# Design review: a minibinder against a Pseudoclavibacter DUF397 domain-containing protein

The target was a DUF397 domain-containing protein from Pseudoclavibacter.

Target sequence: MSLLEIPRPSAPQSAVEATPRRLRWLSPANGLWVAMRETPTGDDFAGFVELVQGEFRAHDGQGTFLGAFESRESGRDAIEGAAR

Starting binder sequence: DLKIIKAVKNFFENQKEKLKKLKKKDKKKIDKKEKNEFLYILLAPYRIVIALTGDPDLKEELKKISEEEDEEKSIDEILSIAEKFSKKIDELLQ

Predicted structure:
Amino acid sequence: MSLLEIPRPSAPQSAVEATPRRLRWLSPANGLWVAMRETPTGDDFAGFVELVQGEFRAHDGQGTFLGAFESRESGRDAIEGAAR
Amino acid sequence: DLKIIKAVKNFFENQKEKLKKLKKKDKKKIDKKEKNEFLYILLAPYRIVIALTGDPDLKEELKKISEEEDEEKSIDEILSIAEKFSKKIDELLQ
Repeated sequence: MSLLEIPRPSAPQSAVEATPRRLRWLSPANGLWVAMRETPTGDDFAGFVELVQGEFRAHDGQGTFLGAFESRESGRDAIEGAAR
Repeated sequence: DLKIIKAVKNFFENQKEKLKKLKKKDKKKIDKKEKNEFLYILLAPYRIVIALTGDPDLKEELKKISEEEDEEKSIDEILSIAEKFSKKIDELLQ
């Protein structure tokens, strides 16, 4: 009889959900932020946010315009959502 | 930096292929706003690579393109700009 309850079942859904789907972000110039996704074969371009005339414009990794946002974080969220 | 430039090149090549497909449907006229969006997207790799490398030849090329800002470009002209960038990026990746 196996009666050891050493670890309770982890909540794998919670553990996965606790690790946000994040891309690597870098800023090669002021007003320009680039998203990269690591893959087994190398890095993929996942999109960019550019500050133009007071708006944070976001394009995904396929070049699709996602919108003009009032904050960098909103543009980042849009790109991270599109990278799913 | 080379990993980033390579990833940017892959993105750029995908955009170039989209534009080539549109050219094959040359009976379909693409309006000025759509062509300007393609050009903006194709030039984003220029800005990224210039920011990463400080390459003076890329800076000069982008300046020349910007000085033509109000000219409506044909799809062939946009593809020609794209091929110049492809060649330059290949040189940087050697």

All structures and binding changes were predicted by computation, and none was checked by measurement.

## 1. A7->T + I48->V

With A7->T + I48->V, predicted binding deteriorated sharply relative to the parent, here the starting design. In the parent, binder A7 on helix 1 sat against target M36, D43, D44 and F45, while binder I48 on helix 2 met target V34 and F45. The mutant could not be placed reliably on the target. Crowding at position 7 or lost nonpolar bulk at 48 could have been responsible, and neither edit was kept.

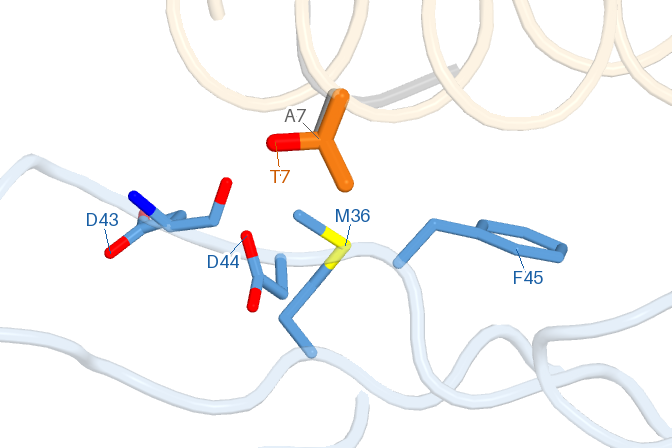
A7->T, laid onto the parent's pose, with the old side chain gray, the new one orange, and target M36, D43, D44 and F45 blue. Only one of the repeated predictions is pictured each time, with dashes for its possible hydrogen bonds; only those that persist from model to model count as bonds in the text.

## 2. I48->N

Relative to the parent, I48->N made the modelled interaction far weaker. The binder's isoleucine had covered target V34 and F45, and with asparagine no dependable binding arrangement emerged. A polar amide probably suited this patch poorly, since it would give up water without finding hydrogen-bond partners on those side chains. I48 stayed.

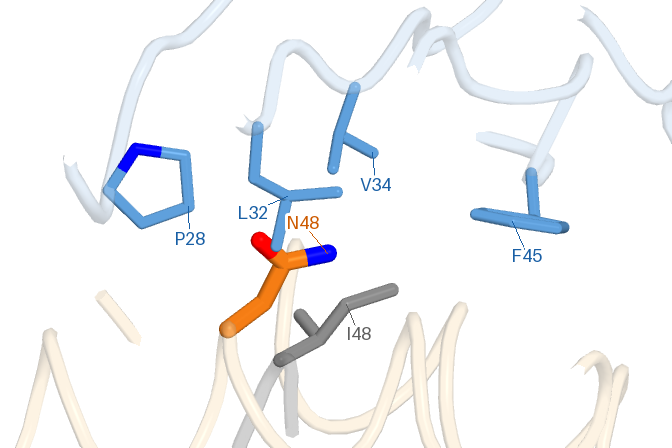
I48->N, shown with target P28, L32, V34 and F45.

## 3. K18->Q

The K18->Q mutant was predicted to bind about as well as the parent. Binder K18 on helix 1 had donated a hydrogen bond to the backbone of target Q62, whereas the shorter glutamine only grazed that residue. Neither this bond nor the positive charge therefore seemed essential. The edit was not carried forward.

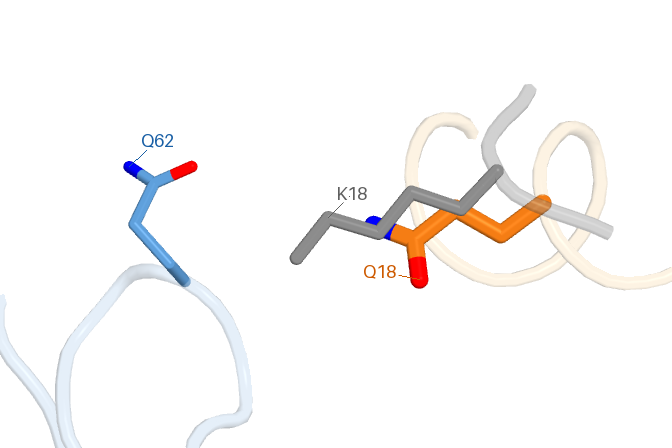
K18->Q, shown with target Q62.

## 4. A7->M + Y40->N

The computed complex with A7->M + Y40->N was much less tight than the parent's. Binder Y40 on helix 2 had lain against target F48 and H59 and hydrogen-bonded to target E50, but the mutant had no trustworthy placement. Asparagine lacks the ring and reach of tyrosine, and methionine may have overfilled the space around binder A7. Either could explain the loss, and both were dropped.

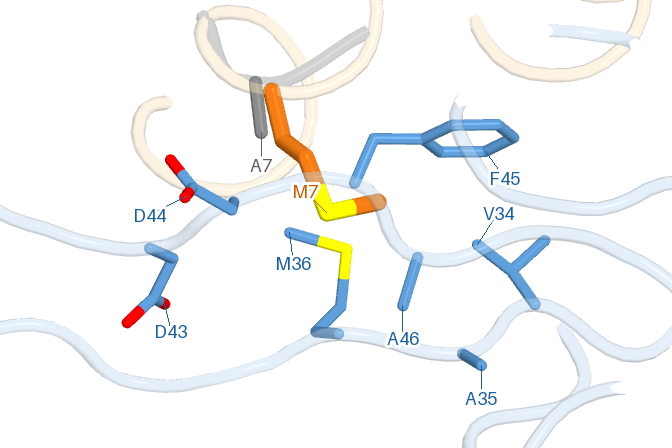
A7->M, laid onto the parent's pose, among target residues including M36, D43, D44 and F45.

## 5. R47->D

The predicted grip on the target loosened with R47->D. Binder R47 on helix 2 had formed a salt bridge with target E50, and aspartate put a negative charge beside that carboxylate instead. Binder E37 also lost its hydrogen bond to target H59, although binder I48 gained contact with target L32. Trading attraction for repulsion was the likeliest cause, and the parent was retained.

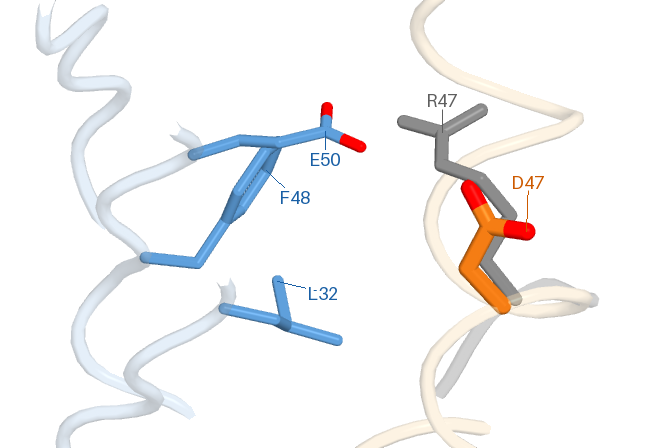
R47->D, shown with target L32, F48 and E50.

## 6. I4->V + R47->K

Against the parent, I4->V + R47->K was predicted to give a better binder. On helix 1, binder I4 had only skimmed target L26 and M36, while valine settled against M36. Lysine at binder position 47 preserved the salt bridge to target E50. The gain may have come from a closer nonpolar fit or a better-suited cation, but the edits were not tested separately. This mutant became the parent.

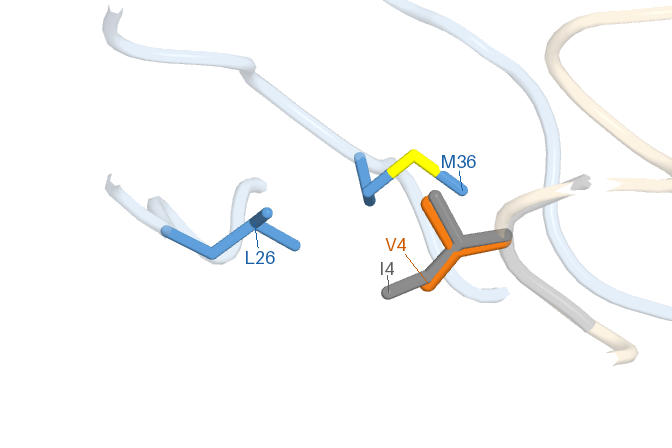
I4->V, shown with target L26 and M36.

## 7. K3->M + K18->L

For K3->M + K18->L, computed binding deteriorated relative to the parent. Binder K3 on helix 1 had rested against target D43, which methionine hardly reached. Leucine at binder position 18 could not hydrogen-bond to the backbone of target Q62 and made no lasting contact. Since glutamine had given up that bond at no evident cost, the trouble may have been replacing lysines with greasy side chains near polar groups. Both edits were discarded.

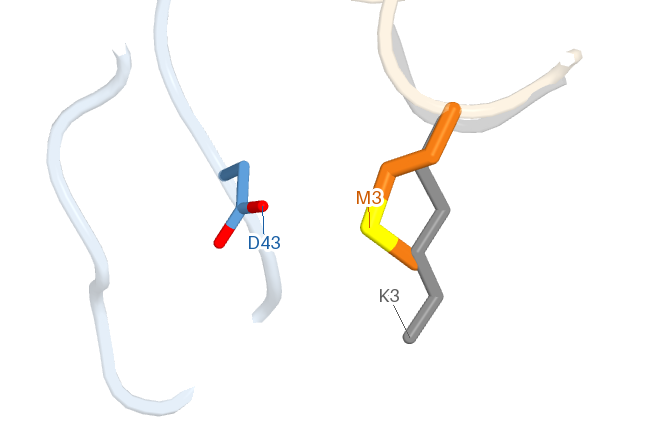
K3->M, shown with target D43.

## 8. K3->N + V4->I

K3->N + V4->I made the predicted interaction neither stronger nor weaker than the parent's. Asparagine at binder position 3 kept only a glancing contact with target D43. The restored isoleucine lay against target L26 and M36, and binder Y40 added packing against target E50. The edits may each have been neutral or may have offset one another, and the parent stood.

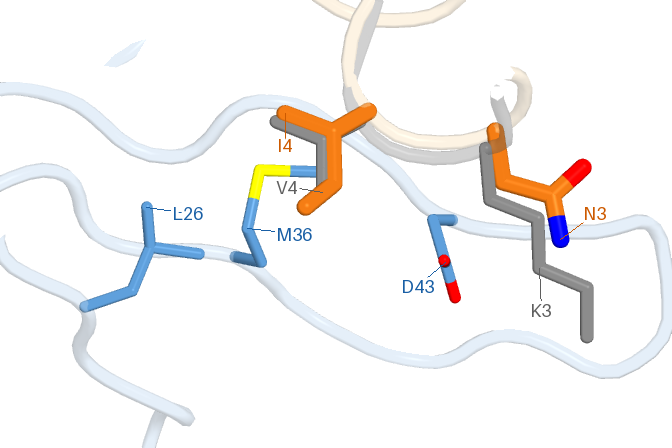
V4->I and K3->N, shown with target L26, M36 and D43.

## 9. A44->V

The A44->V mutant was expected to bind the target better than the parent did. Binder position 44 on helix 2 touched target F48 before and after, and the larger valine plausibly buried more of that aromatic ring. Nearby, binder A7 gained contact with target D43 and binder K47 with target L32, while binder I48 left target F45 and binder L52 left target P28. The benefit may thus have included a small resettling of the interface. V44 was carried forward.

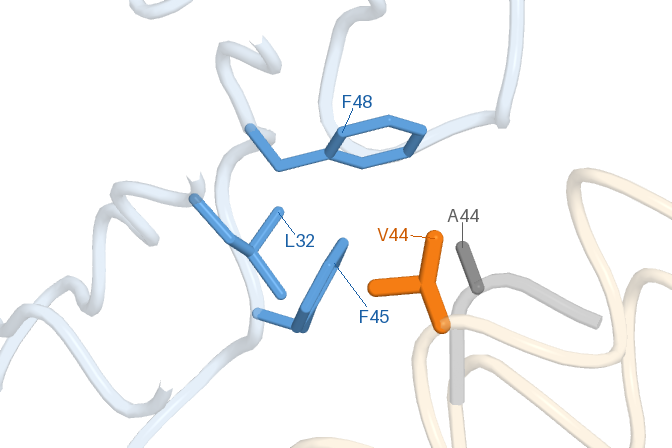
A44->V, shown with target L32, F45 and F48.

## 10. E37->L + V44->I

The modelled complex with E37->L + V44->I was about as tight as the parent's. Binder E37 on helix 2 had made a salt bridge with target R57 and a hydrogen bond to target H59, whereas leucine merely brushed H59. Isoleucine at binder position 44 stayed against target F48. Either the polar contacts contributed little, as is common near solvent, or the added bulk compensated for them. Neither edit was adopted.

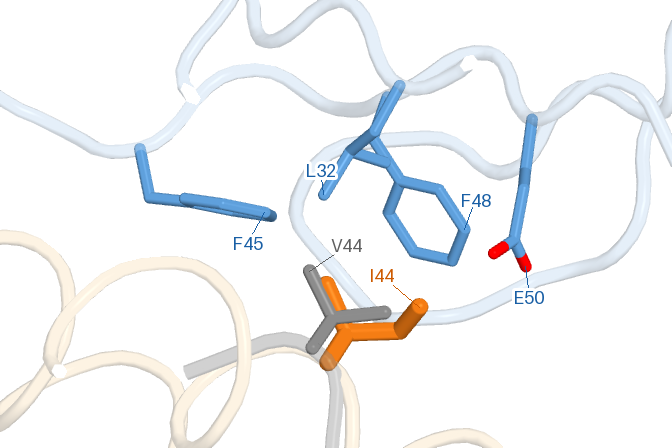
V44->I, shown with target L32, F45, F48 and E50.

## 11. K3->N + I89->T

With K3->N + I89->T, predicted binding improved over the parent. Asparagine again reduced the contact between binder position 3 and target D43 to a light touch. Binder position 89 on helix 4 had no persistent target contact with either side chain, while binder V44 newly reached target L32. These contacts did not clearly explain the gain, and neither edit could be credited alone. Both entered the new parent.

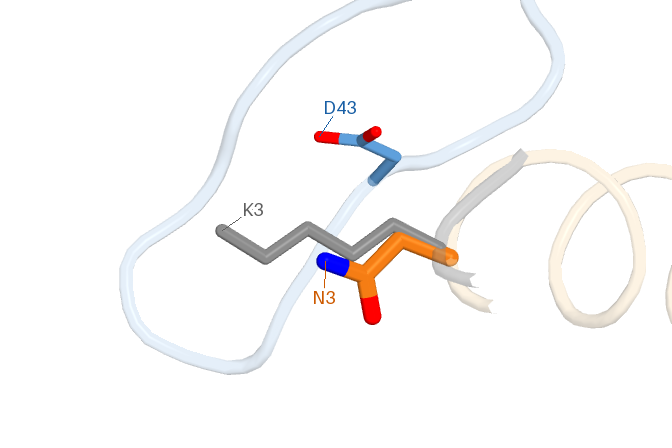
K3->N, shown with target D43.

## 12. K16->R + I41->V

Relative to the parent, K16->R + I41->V weakened the computed interaction. Binder position 16 on helix 1 did not engage the target in either form. On helix 2, binder I41 had met target H59, and valine met both H59 and G63. Binder N3, A7 and P45 gained contacts with target D43, F45 and F48 respectively, but binder V8 lost target F45. The added contacts may have reflected a less favorable seating of the helices, and the edits were dropped.

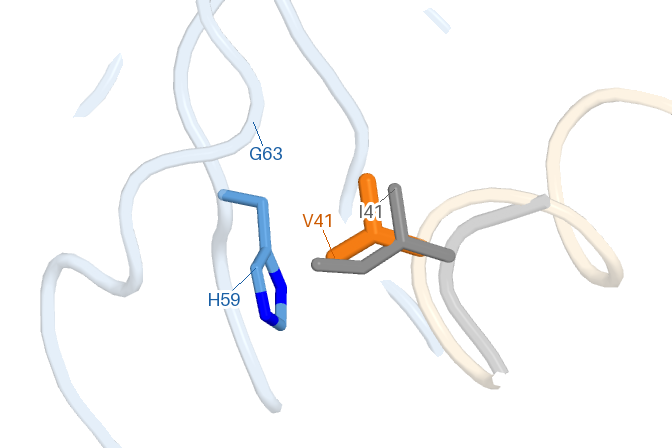
I41->V, shown with target H59 and G63.

## 13. N36->R

The N36->R mutant was predicted to bind far worse than the parent. Neither side chain at this helix 2 position held a stable contact with the target. Elsewhere, binder N3 took over from A7 against target D43, and binder A7 and P45 met target F45 as binder V8 withdrew from it. An indirect effect on helix placement was possible, but the contacts did not account for so large a loss. N36 stayed.

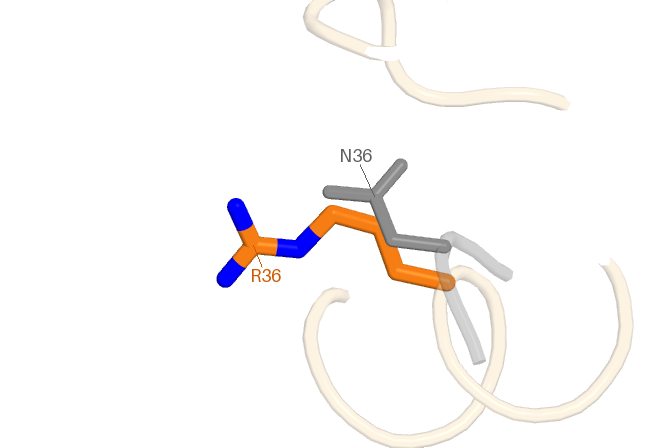
N36->R, with no target residue near enough to be drawn.

## 14. F11->V + I48->V

The complex with F11->V + I48->V was modelled as far less tight than the parent's. Binder F11 on helix 1 had spread across target F45, G61 and G63, and binder I48 had touched target V34. No credible docked arrangement was found for the mutant. Both edits removed nonpolar bulk and probably left the interface underfilled, though their shares could not be separated. The parent was kept.

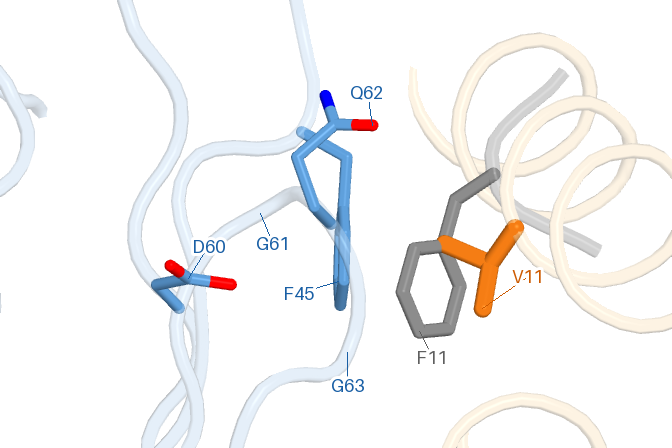
F11->V, shown with target F45, D60, G61, Q62 and G63.

## 15. L22->I + K84->R

The predicted grip of the L22->I + K84->R mutant neither tightened nor loosened. Binder position 22 on helix 1 and position 84 on helix 4 made no sustained contact with the target before or after. Each swap preserved the character of its side chain, which probably left the binding face undisturbed. Neither was carried forward.

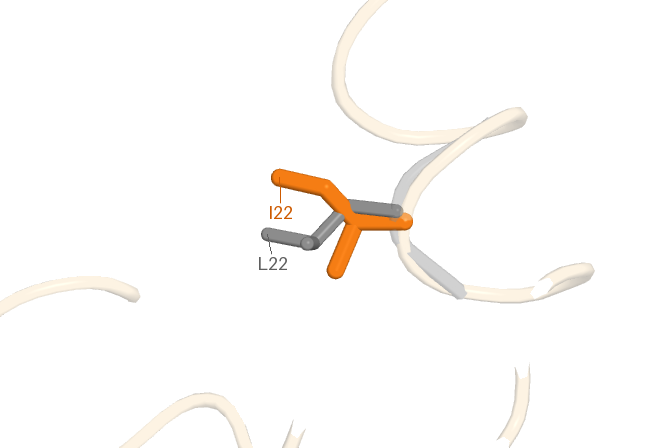
L22->I, with no target residue within drawing range.

## 16. D76->K

Against the parent, D76->K was predicted to leave binding essentially unchanged. Binder position 76 on helix 4 lay outside the interface as either aspartate or lysine. Unlike the charge reversal at binder position 47, this one had no direct target partner, which likely explained the tolerance. The parent remained in place.

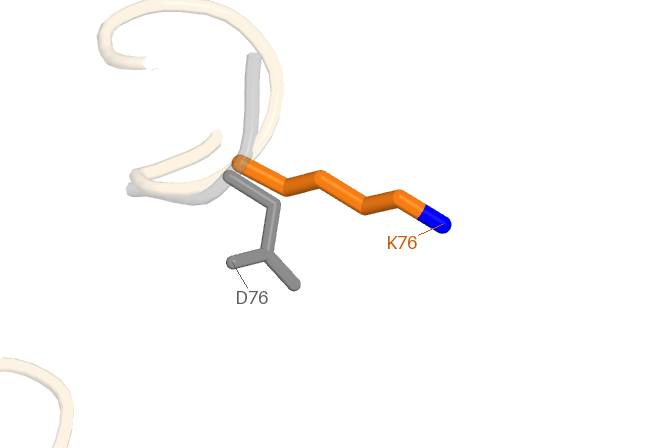
D76->K, with no target residue close enough to show.

## 17. F11->I

For F11->I, modelled binding deteriorated severely relative to the parent. The binder's phenylalanine had covered target F45, G61 and G63, and without it the binder's position on the target became uncertain. Glycines leave their backbone open to a flat ring, which a shorter, branched side chain probably could not match. This single edit suggested that hydrophobicity alone was insufficient here, consistent with the earlier mutant containing F11->V. F11 was retained.

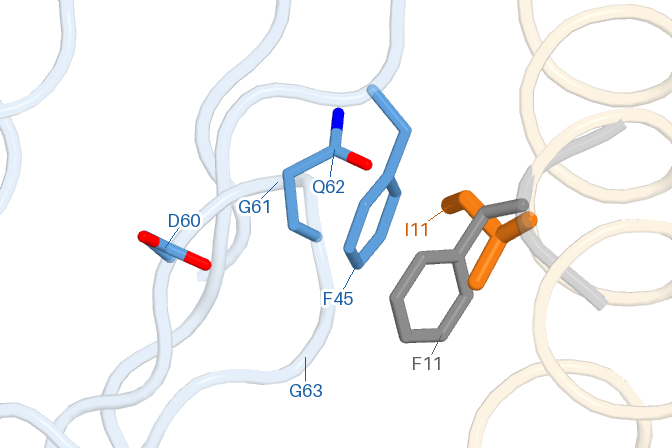
F11->I, laid onto the parent's pose, with target F45, D60, G61, Q62 and G63.

## 18. Y40->L + I48->Q

Y40->L + I48->Q made the predicted interaction much weaker than the parent's. Binder Y40 had nestled against target F48, E50 and H59 while hydrogen-bonding to E50, and binder I48 had covered target V34. The mutant yielded no reliable complex. Leucine removed the ring and hydroxyl, while glutamine introduced an amide where asparagine had already fared badly. The latter might have sufficed, so the cost of losing Y40 remained unresolved. Both edits were discarded.

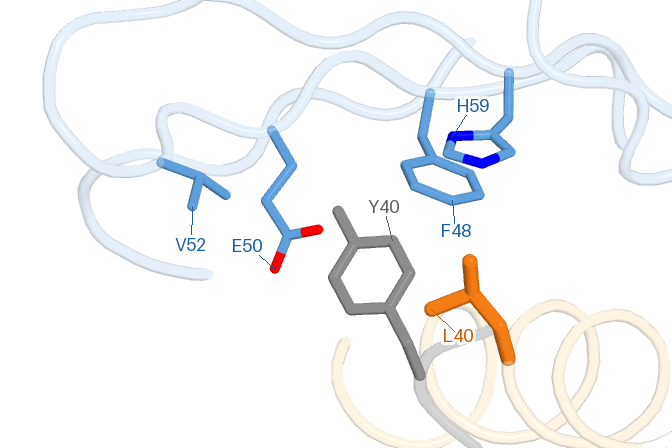
Y40->L, shown with target F48, E50, V52 and H59.

## 19. K25->L

The K25->L mutant was expected to bind about as well as the parent. Binder position 25 on helix 1 formed no consistent target contact as lysine or leucine, so its charge seemed to matter little to the interface. The edit was not kept.

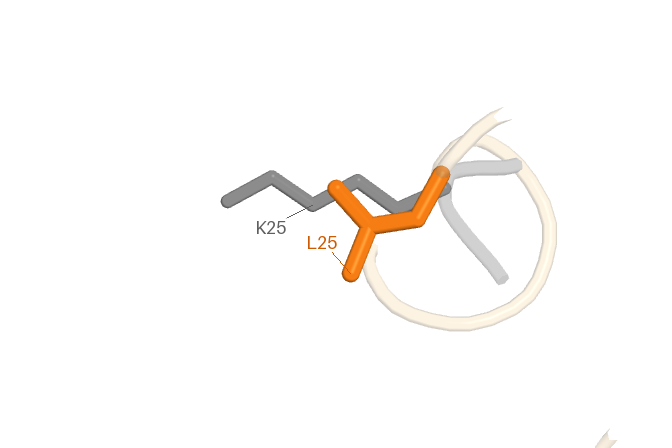
K25->L, with no target residue near enough to appear.

## The best design and what the target favored

The best design was mutant 11, which carried K3->N + I4->V + A44->V + R47->K + I89->T. It was predicted to bind far better than the starting design, and its interface was modelled with confidence.

Final binder sequence: DLNVIKAVKNFFENQKEKLKKLKKKDKKKIDKKEKNEFLYILLVPYKIVIALTGDPDLKEELKKISEEEDEEKSIDEILSIAEKFSKKTDELLQ

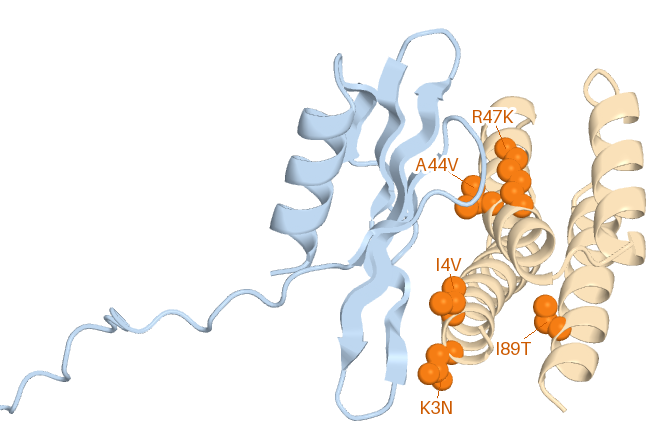
The whole final complex, with the target pale blue, the binder pale orange and the side chains that differ from the start as orange spheres.

The predictions favored a largely nonpolar face on binder helices 1 and 2, laid across target strand residues L32, V34, M36, F45 and F48. The clearest preferences were an aromatic ring at binder position 11, over target F45, G61 and G63, and a hydrophobic side chain such as isoleucine at binder position 48, against target V34. At binder position 44, valine was preferred to alanine beside target F48, and isoleucine was tolerated in a paired edit. The binder's small A7 and aromatic, hydrogen-bonding Y40 also looked worth preserving, although each was changed only alongside another edit.

Among polar contacts, the predictions favored lysine or arginine at binder position 47, opposite target E50. Binder Q15 and K18 hydrogen-bonded to the backbone of target Q62, and binder E37 paired with target R57 and H59. Of these binder residues, Q15 went untested, while K18 and E37 were each replaced in a mutant with no net predicted loss.

The changes the predictions argued against were an acid facing target E50, a polar amide at binder position 48, a branched aliphatic residue in place of binder F11 and, for reasons the contacts left unclear, arginine at binder position 36.